Engineer: The target is the bacterial medium/long-chain acyl-CoA thioesterase YigI: MKITIDMVMQFMQERIPFNRFLAMEVTALETGFCRIEIPFRDELVGDPFRPALHGGVLSTLADTTGGGAVWTEIETFDRVSTVDLRIDYLRPGPLERIACEARVVRIGNRVGVADMSCFAVSKPEQVIAVGKGVYSVKRHKPGE

The starting nanobody, numbered sequentially along its chain, is: EVQLVESGGGLVQAGGSLRLSCVASGITGSNNGMAWYRQPPGNERDWVATIGLTSTNYADSVKGRFTVSRDNAKNTLYLQMNSLEPEDTATYYCWDYRHKIWGQGTLVTVSS

Computed backbone of the complex, before any changes:
């Protein structure tokens, strides 16, 4: 079980090109829980006139974090794909390091559901976005 | 119940060093993400450092001077503070991400 979680973390952080492009850093990964940070850089700005993070940065972070949480509840080589993602943007994303935490709500044989919350690392109690993700689970067959 | 207790604060001259500890009780065998924050007198709480499974991150103001580490066998988070400056004067808190709890804090005073 611990080896499986370490493999999932390394894959999410190091092997997925888009996660590397965003410099995602997995800071916690336990059964039913995932936490990921993204450092700030100028390319993440969404509105140059009222500086805030692009909403897509928050939704991408939430989507990935939710998928990571679901992945901790299934086998290492099972596949997780997003089916539905809802994000409520509650506050402008500040131009600083942000984090998302995701917790599994339910795991079925073919579906997983997670709740997510995003916040600045500097203000961990001030939520800037919340989300719910529904993920399909495709179970790995031996020899595939 | 989960509790966090910080210790190791005190008075130190500028340029000096301190090592802070945060002992977690009520947590067993977990690799929870944890962080150090500080609250300077009369100011808001600021992030200092985060320790995760494979990486550590630091606020720009402490990078290169502070080191966060963890001893999972003792459920203890450490903050090694070197080259202390008067601006580092604050009450230092640890934060547990999973349980969303703060410790009581330990005061660090850096004199010029």

Analyst: All structures and binding outcomes here are computed predictions, and none are measured.

Engineer: What do T50L and W95E do together? In the binder, CDR2's Thr50 grazes target Arg35, Glu37 and Val121, while CDR3's Trp95 rests against target Pro124 and Glu125.

Analyst: Predicted affinity is lower, and the variant has no reliable pose. Replacing an aromatic ring with an acid beside target Glu125 may trade packing for repulsion, though Leu50 could also contribute.

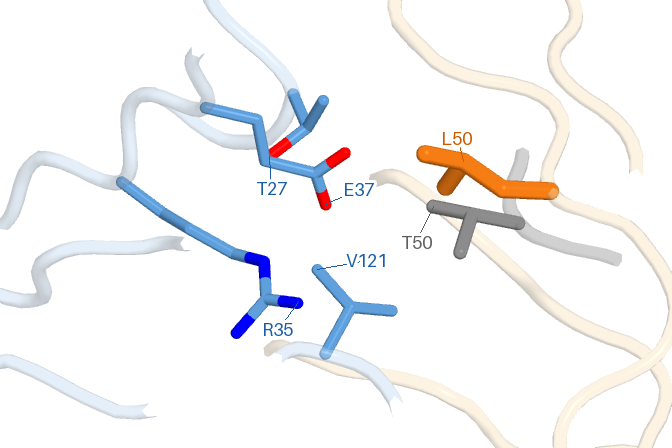
T50L near target Thr27, Arg35, Glu37 and Val121, with the old side chain gray, the new one orange and target residues blue. Each close-up shows one of several predicted models, with close polar atoms joined by dashes; the text follows the consensus of the predictions, so the two can differ.

Engineer: What about Y97H with K100R in CDR3? Tyr97 packs against and hydrogen-bonds to target Arg35. Lys100 forms a salt bridge with target Glu101, close to the like-charged Arg103.

Analyst: The pair gives a large predicted gain and becomes the template, the design that further mutations build on. His97 keeps the packing without the hydrogen bond. Arg100 keeps the salt bridge, bonds to the backbone of target Pro124 and no longer sits close to Arg103. Elsewhere, binder Asn32 meets target Glu30, and binder Asn57 loses its bond to target Arg97. Arginine's extra hydrogen-bond donors may help, but neither mutation is isolated.

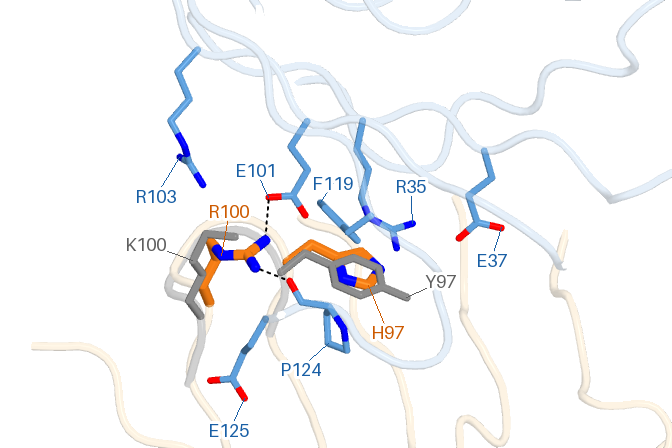
Y97H and K100R with target Arg35, Glu101, Arg103 and Pro124.

Engineer: And G33V with G52H? Gly33 in CDR1 lightly touches target Thr27 and Ala28, and Gly52 in CDR2 brushes Thr27.

Analyst: These are predicted to be severely damaging, with no dependable binding mode. Both glycines lie against a target strand, where added side chains probably lack room.

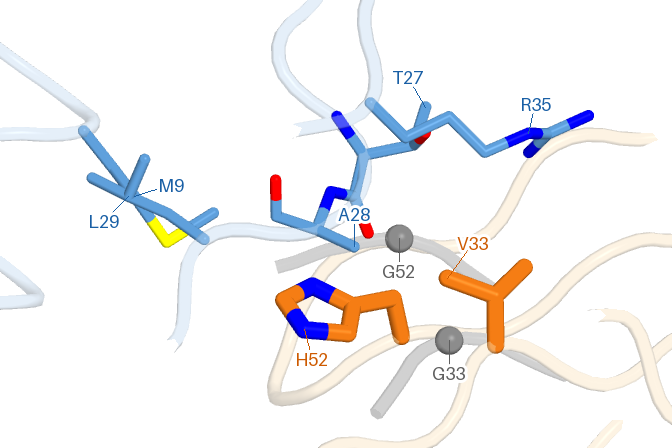
G33V and G52H around target Thr27, Ala28 and Leu29.

Engineer: How do N31I and L53M fare? Asn31 in CDR1 skims target Ile5 and Ala28 through Glu30. Leu53 in CDR2 packs against target Ala28 and Leu29.

Analyst: Predicted affinity is much lower. Met53 reaches target Ile5, Met9 and Leu29, but Ile31 has no lasting contact. Binder Asn32 leaves target Glu30, and binder Arg98 loses a bond to the backbone of target Thr31. Either mutation might be shifting the loops.

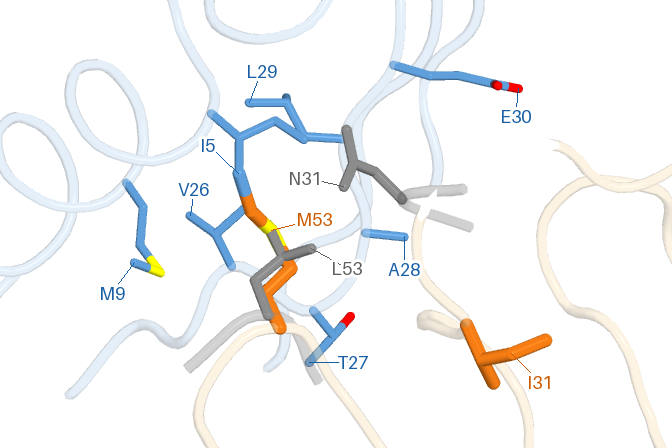
N31I and L53M with target Ile5, Met9, Ala28, Leu29 and Glu30.

Engineer: What about N57Y? This CDR2 asparagine hydrogen-bonds to target Glu25 and leans on Arg97.

Analyst: It is predicted to be tolerated, with about the same affinity, so the template stays. Tyr57 lies against target Glu25 and Thr27, while binder Trp47 picks up target Arg97. New packing seems to offset the lost hydrogen bond.

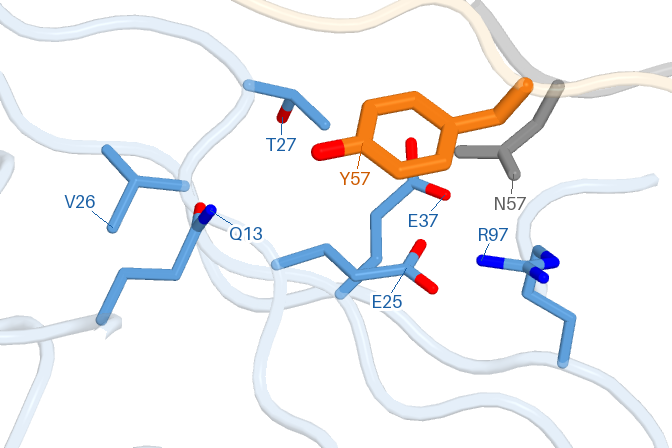
N57Y beside target Glu25, Thr27 and Arg97.

Engineer: Suppose that Asn57, still at target Glu25 and Arg97, changes through N57E, alongside G29K. Gly29 in CDR1 has no consistent contact.

Analyst: The result is a large predicted loss and an uncertain pose. Glu57 would put negative charge beside target Glu25, a plausible cause, but Lys29's share is unknown.

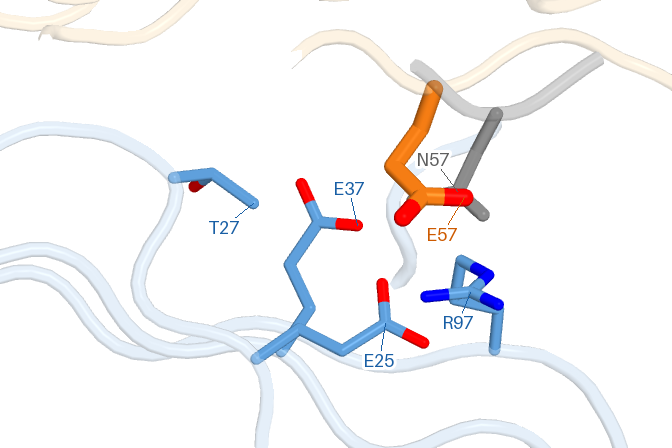
N57E with target Glu25, Thr27, Glu37 and Arg97.

Engineer: What does G29S do at that same noncontacting glycine?

Analyst: Predicted affinity is higher, and this becomes the template. Ser29 hydrogen-bonds to target Glu30. Binder Asn31 and Gly33 form backbone-to-backbone bonds with target Leu29 and Thr27, respectively. Binder Asn57 regains its bond to target Arg97, although binder Leu53 leaves target Leu29. The small hydroxyl side chain probably helps align CDR1 along the strand.

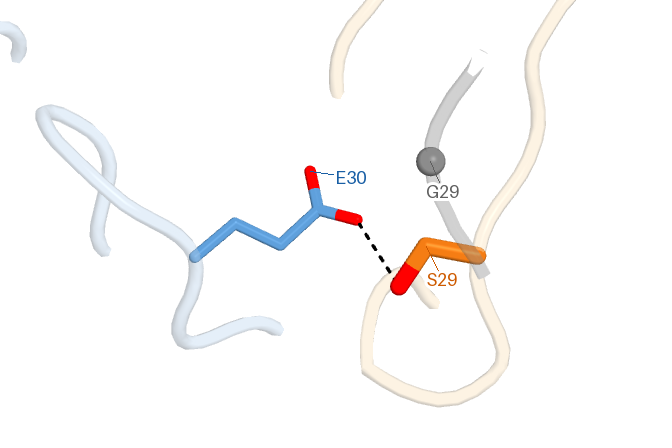
G29S next to target Glu30.

Engineer: How about G33F with R98S? Gly33 has that backbone bond to target Thr27. Arg98 in CDR3 packs against target Glu30 and Phe33, forms a salt bridge with Glu30, and bonds to Thr31's backbone. Its own backbone bonds to target Arg103, whose like charge is nearby.

Analyst: Predicted affinity falls steeply, and no pose is trustworthy. Phenylalanine may crowd the strand, while serine lacks arginine's reach and charge. Either could be enough.

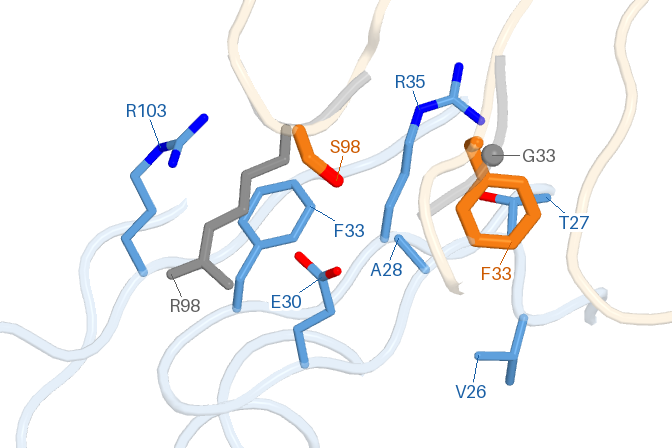
G33F and R98S, laid onto the template's pose, with target Thr27, Glu30, Phe33 and Arg103.

Engineer: And N31Q? Asn31 pairs its backbone with that of target Leu29.

Analyst: That brings a predicted loss. Gln31 loses the pairing and only grazes target Lys2. Binder Asn32 gains a bond to target Glu30, while binder Asn57 loses its bond to target Arg97. A backbone bond needs no particular side chain, so the effect is probably an indirect shift of the loop.

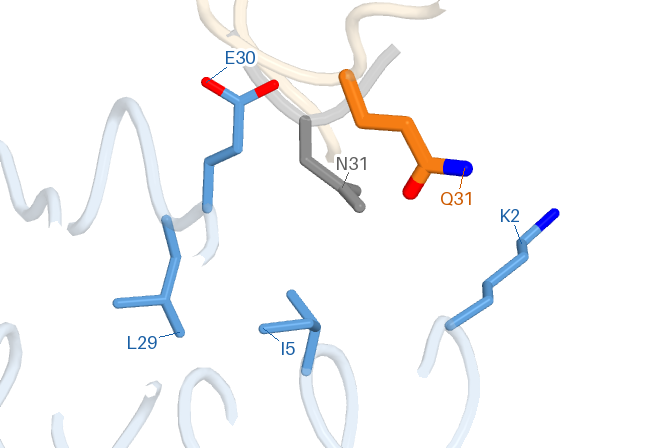
N31Q with target Lys2, Ile5, Leu29 and Glu30.

Engineer: What happens with S30R and L53I? Ser30 in CDR1 has no stable contact, and Leu53 now sits on target Val26, Thr27 and Ala28.

Analyst: Together they are predicted to be advantageous, and both enter the template. Arg30 forms a salt bridge with target Asp6, despite nearby Lys2. Ile53 keeps leucine's contacts and adds target Met9 and Leu29. The charge pairing, the broader hydrophobic fit or both could explain it.

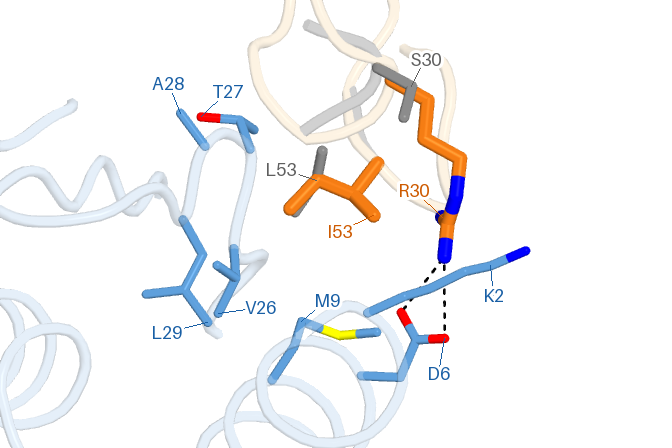
S30R and L53I with target Lys2, Asp6, Met9 and Val26 through Leu29.

Engineer: What about T54L with R98F? Thr54 in CDR2 touches target Met9, and Arg98 holds its network with target Glu30, Thr31, Phe33 and Arg103.

Analyst: The predicted loss is large. Leu54 touches target Met9 and Gln10. Phe98 keeps the packing and the bond to Arg103, but loses the salt bridge and the Thr31 bond. Binder Gly33 loses its backbone pairing, and binder Asn57 leaves target Arg97. Packing alone seems a poor substitute for arginine's polar contacts, although Leu54 may share responsibility.

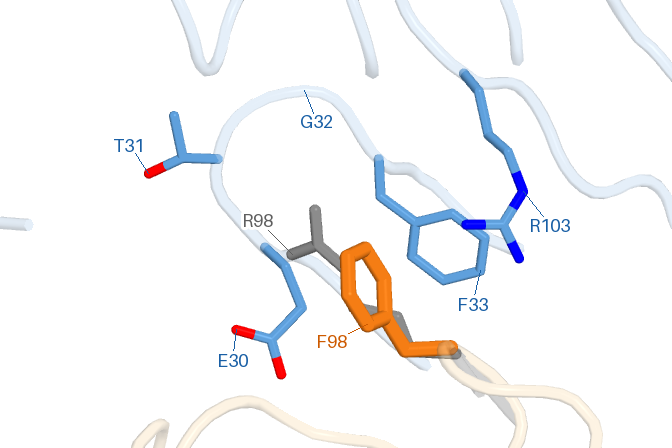
R98F with target Glu30, Thr31, Phe33 and Arg103.

Engineer: And N31Y with S55G? Asn31 now rests on target Ile5 as well as pairing with Leu29. Ser55 in CDR2 just brushes target Glu25.

Analyst: Predicted affinity is essentially unchanged, and the template is kept. Tyr31 preserves both contacts and also packs against and bonds to target Asp6, while Gly55 has no steady partner. Position 31 can apparently take bulk if the backbone pairing survives, as it does not with glutamine.

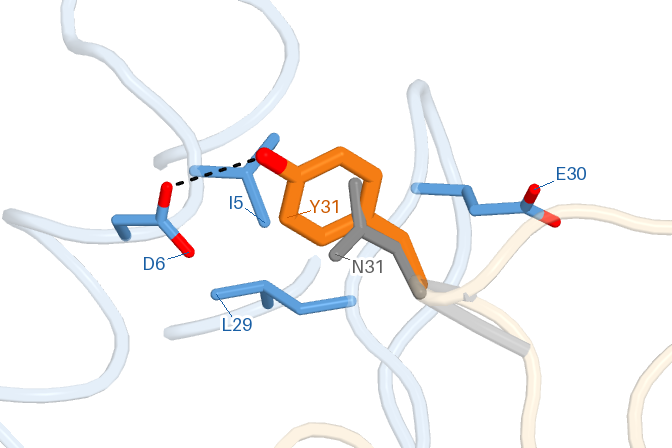
N31Y with target Ile5, Asp6, Leu29 and Glu30.

Engineer: What does H97Q do? Binder His97 lies against target Arg35.

Analyst: It is predicted to be damaging. Gln97 keeps that contact and adds a hydrogen bond to target Thr27, but binder Trp95 and Arg98 lose packing against target Glu125 and Glu30, respectively. A compact ring may position CDR3 better than a flexible amide does.

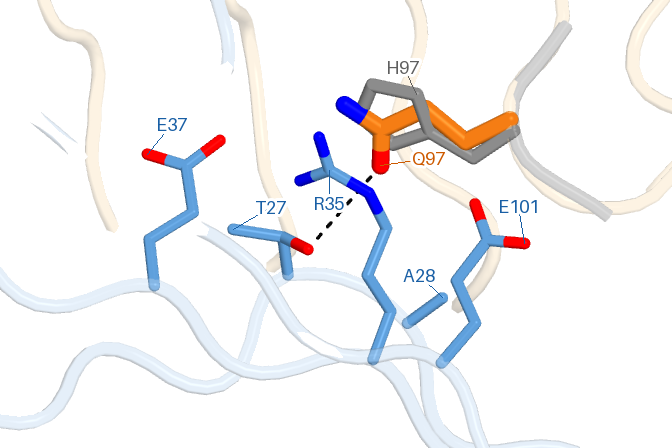
H97Q with target Thr27, Arg35 and Glu37.

Engineer: And G33D, where the binder's glycine pairs with the backbone of target Thr27?

Analyst: Predicted affinity is far lower, with no credible pose. This mutation stands alone and agrees with the valine and phenylalanine variants, suggesting that the site has little room for a side chain.

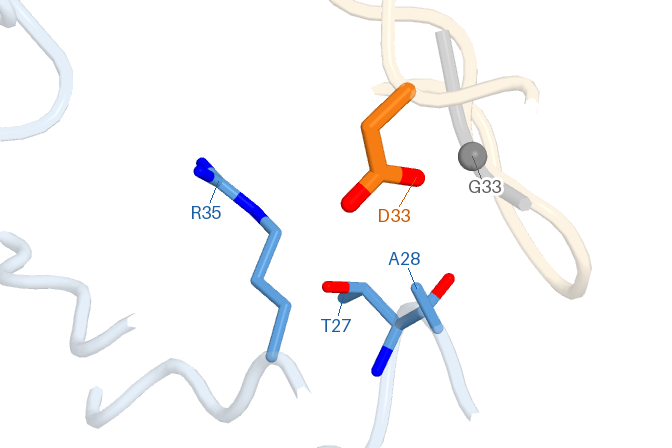
G33D near target Thr27, Ala28 and Arg35.

Engineer: What about R100T? Binder Arg100 has its salt bridge to target Glu101 and its bond to Pro124's backbone.

Analyst: A large predicted loss follows. Thr100 makes no lasting contact. Binder Tyr37, Asn57 and Trp95 lose packing against target Ser122, Arg97 and Glu125, respectively, and a new bond from binder Thr54 to target Gln13 does not compensate. Threonine is probably too short, and lacks the charge that lysine and arginine offer.

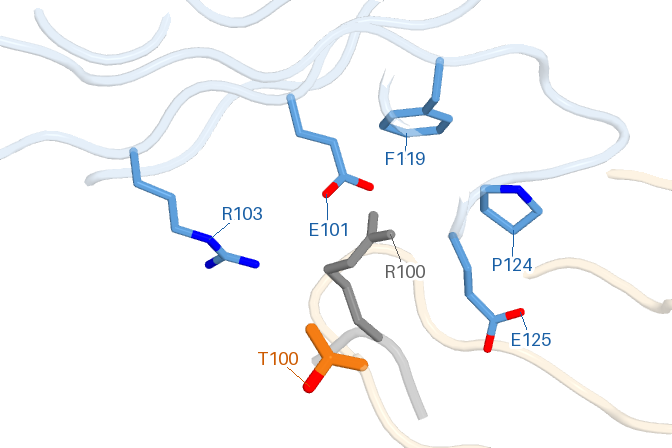
R100T with target Glu101, Arg103 and Pro124.

Engineer: Which design is best overall?

Analyst: The template carrying G29S, S30R, L53I, Y97H and K100R has a confidently modelled interface and much higher predicted affinity than the start: EVQLVESGGGLVQAGGSLRLSCVASGITSRNNGMAWYRQPPGNERDWVATIGITSTNYADSVKGRFTVSRDNAKNTLYLQMNSLEPEDTATYYCWDHRHRIWGQGTLVTVSS

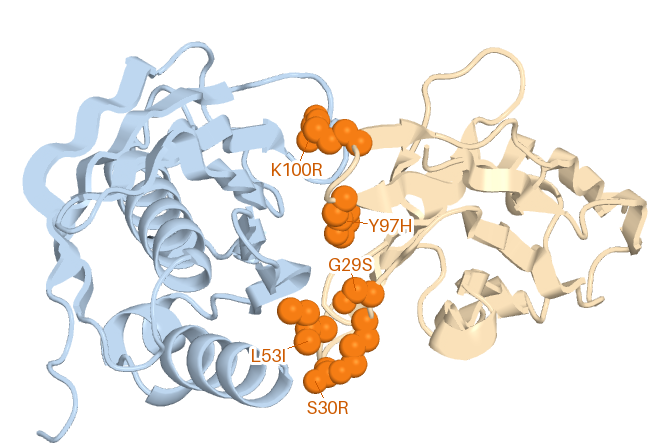
The final complex, with the target pale blue, the binder pale orange and side chains that differ from the start as orange spheres.

Engineer: What does this target want from a binder?

Analyst: The predictions favor a CDR1 that follows the target's strand, with Gly33 and position 31 pairing with the backbone of target Thr27 and Leu29, and a small hydroxyl at 29 reaching target Glu30. They favor long, positive side chains at binder positions 98 and 100, facing target Glu30 and Glu101, and possibly at 30, facing Asp6. A histidine ring at binder position 97 suits target Arg35, and a branched hydrophobic residue at 53 fits between target Met9 and the strand.

Binder Tyr37, Trp47, Trp95 and Trp102 supply aromatic packing along the target's loop from Val121 to Glu125, where binder Glu44 pairs with Lys123, though these roles rest mainly on the modelled contacts. The predictions argue against adding a side chain at binder position 33 or giving up the reach and charge at 100. Less certainly, because those mutations come in pairs, they disfavor replacing Arg98 or placing acids at 57 and 95, beside the target's glutamates.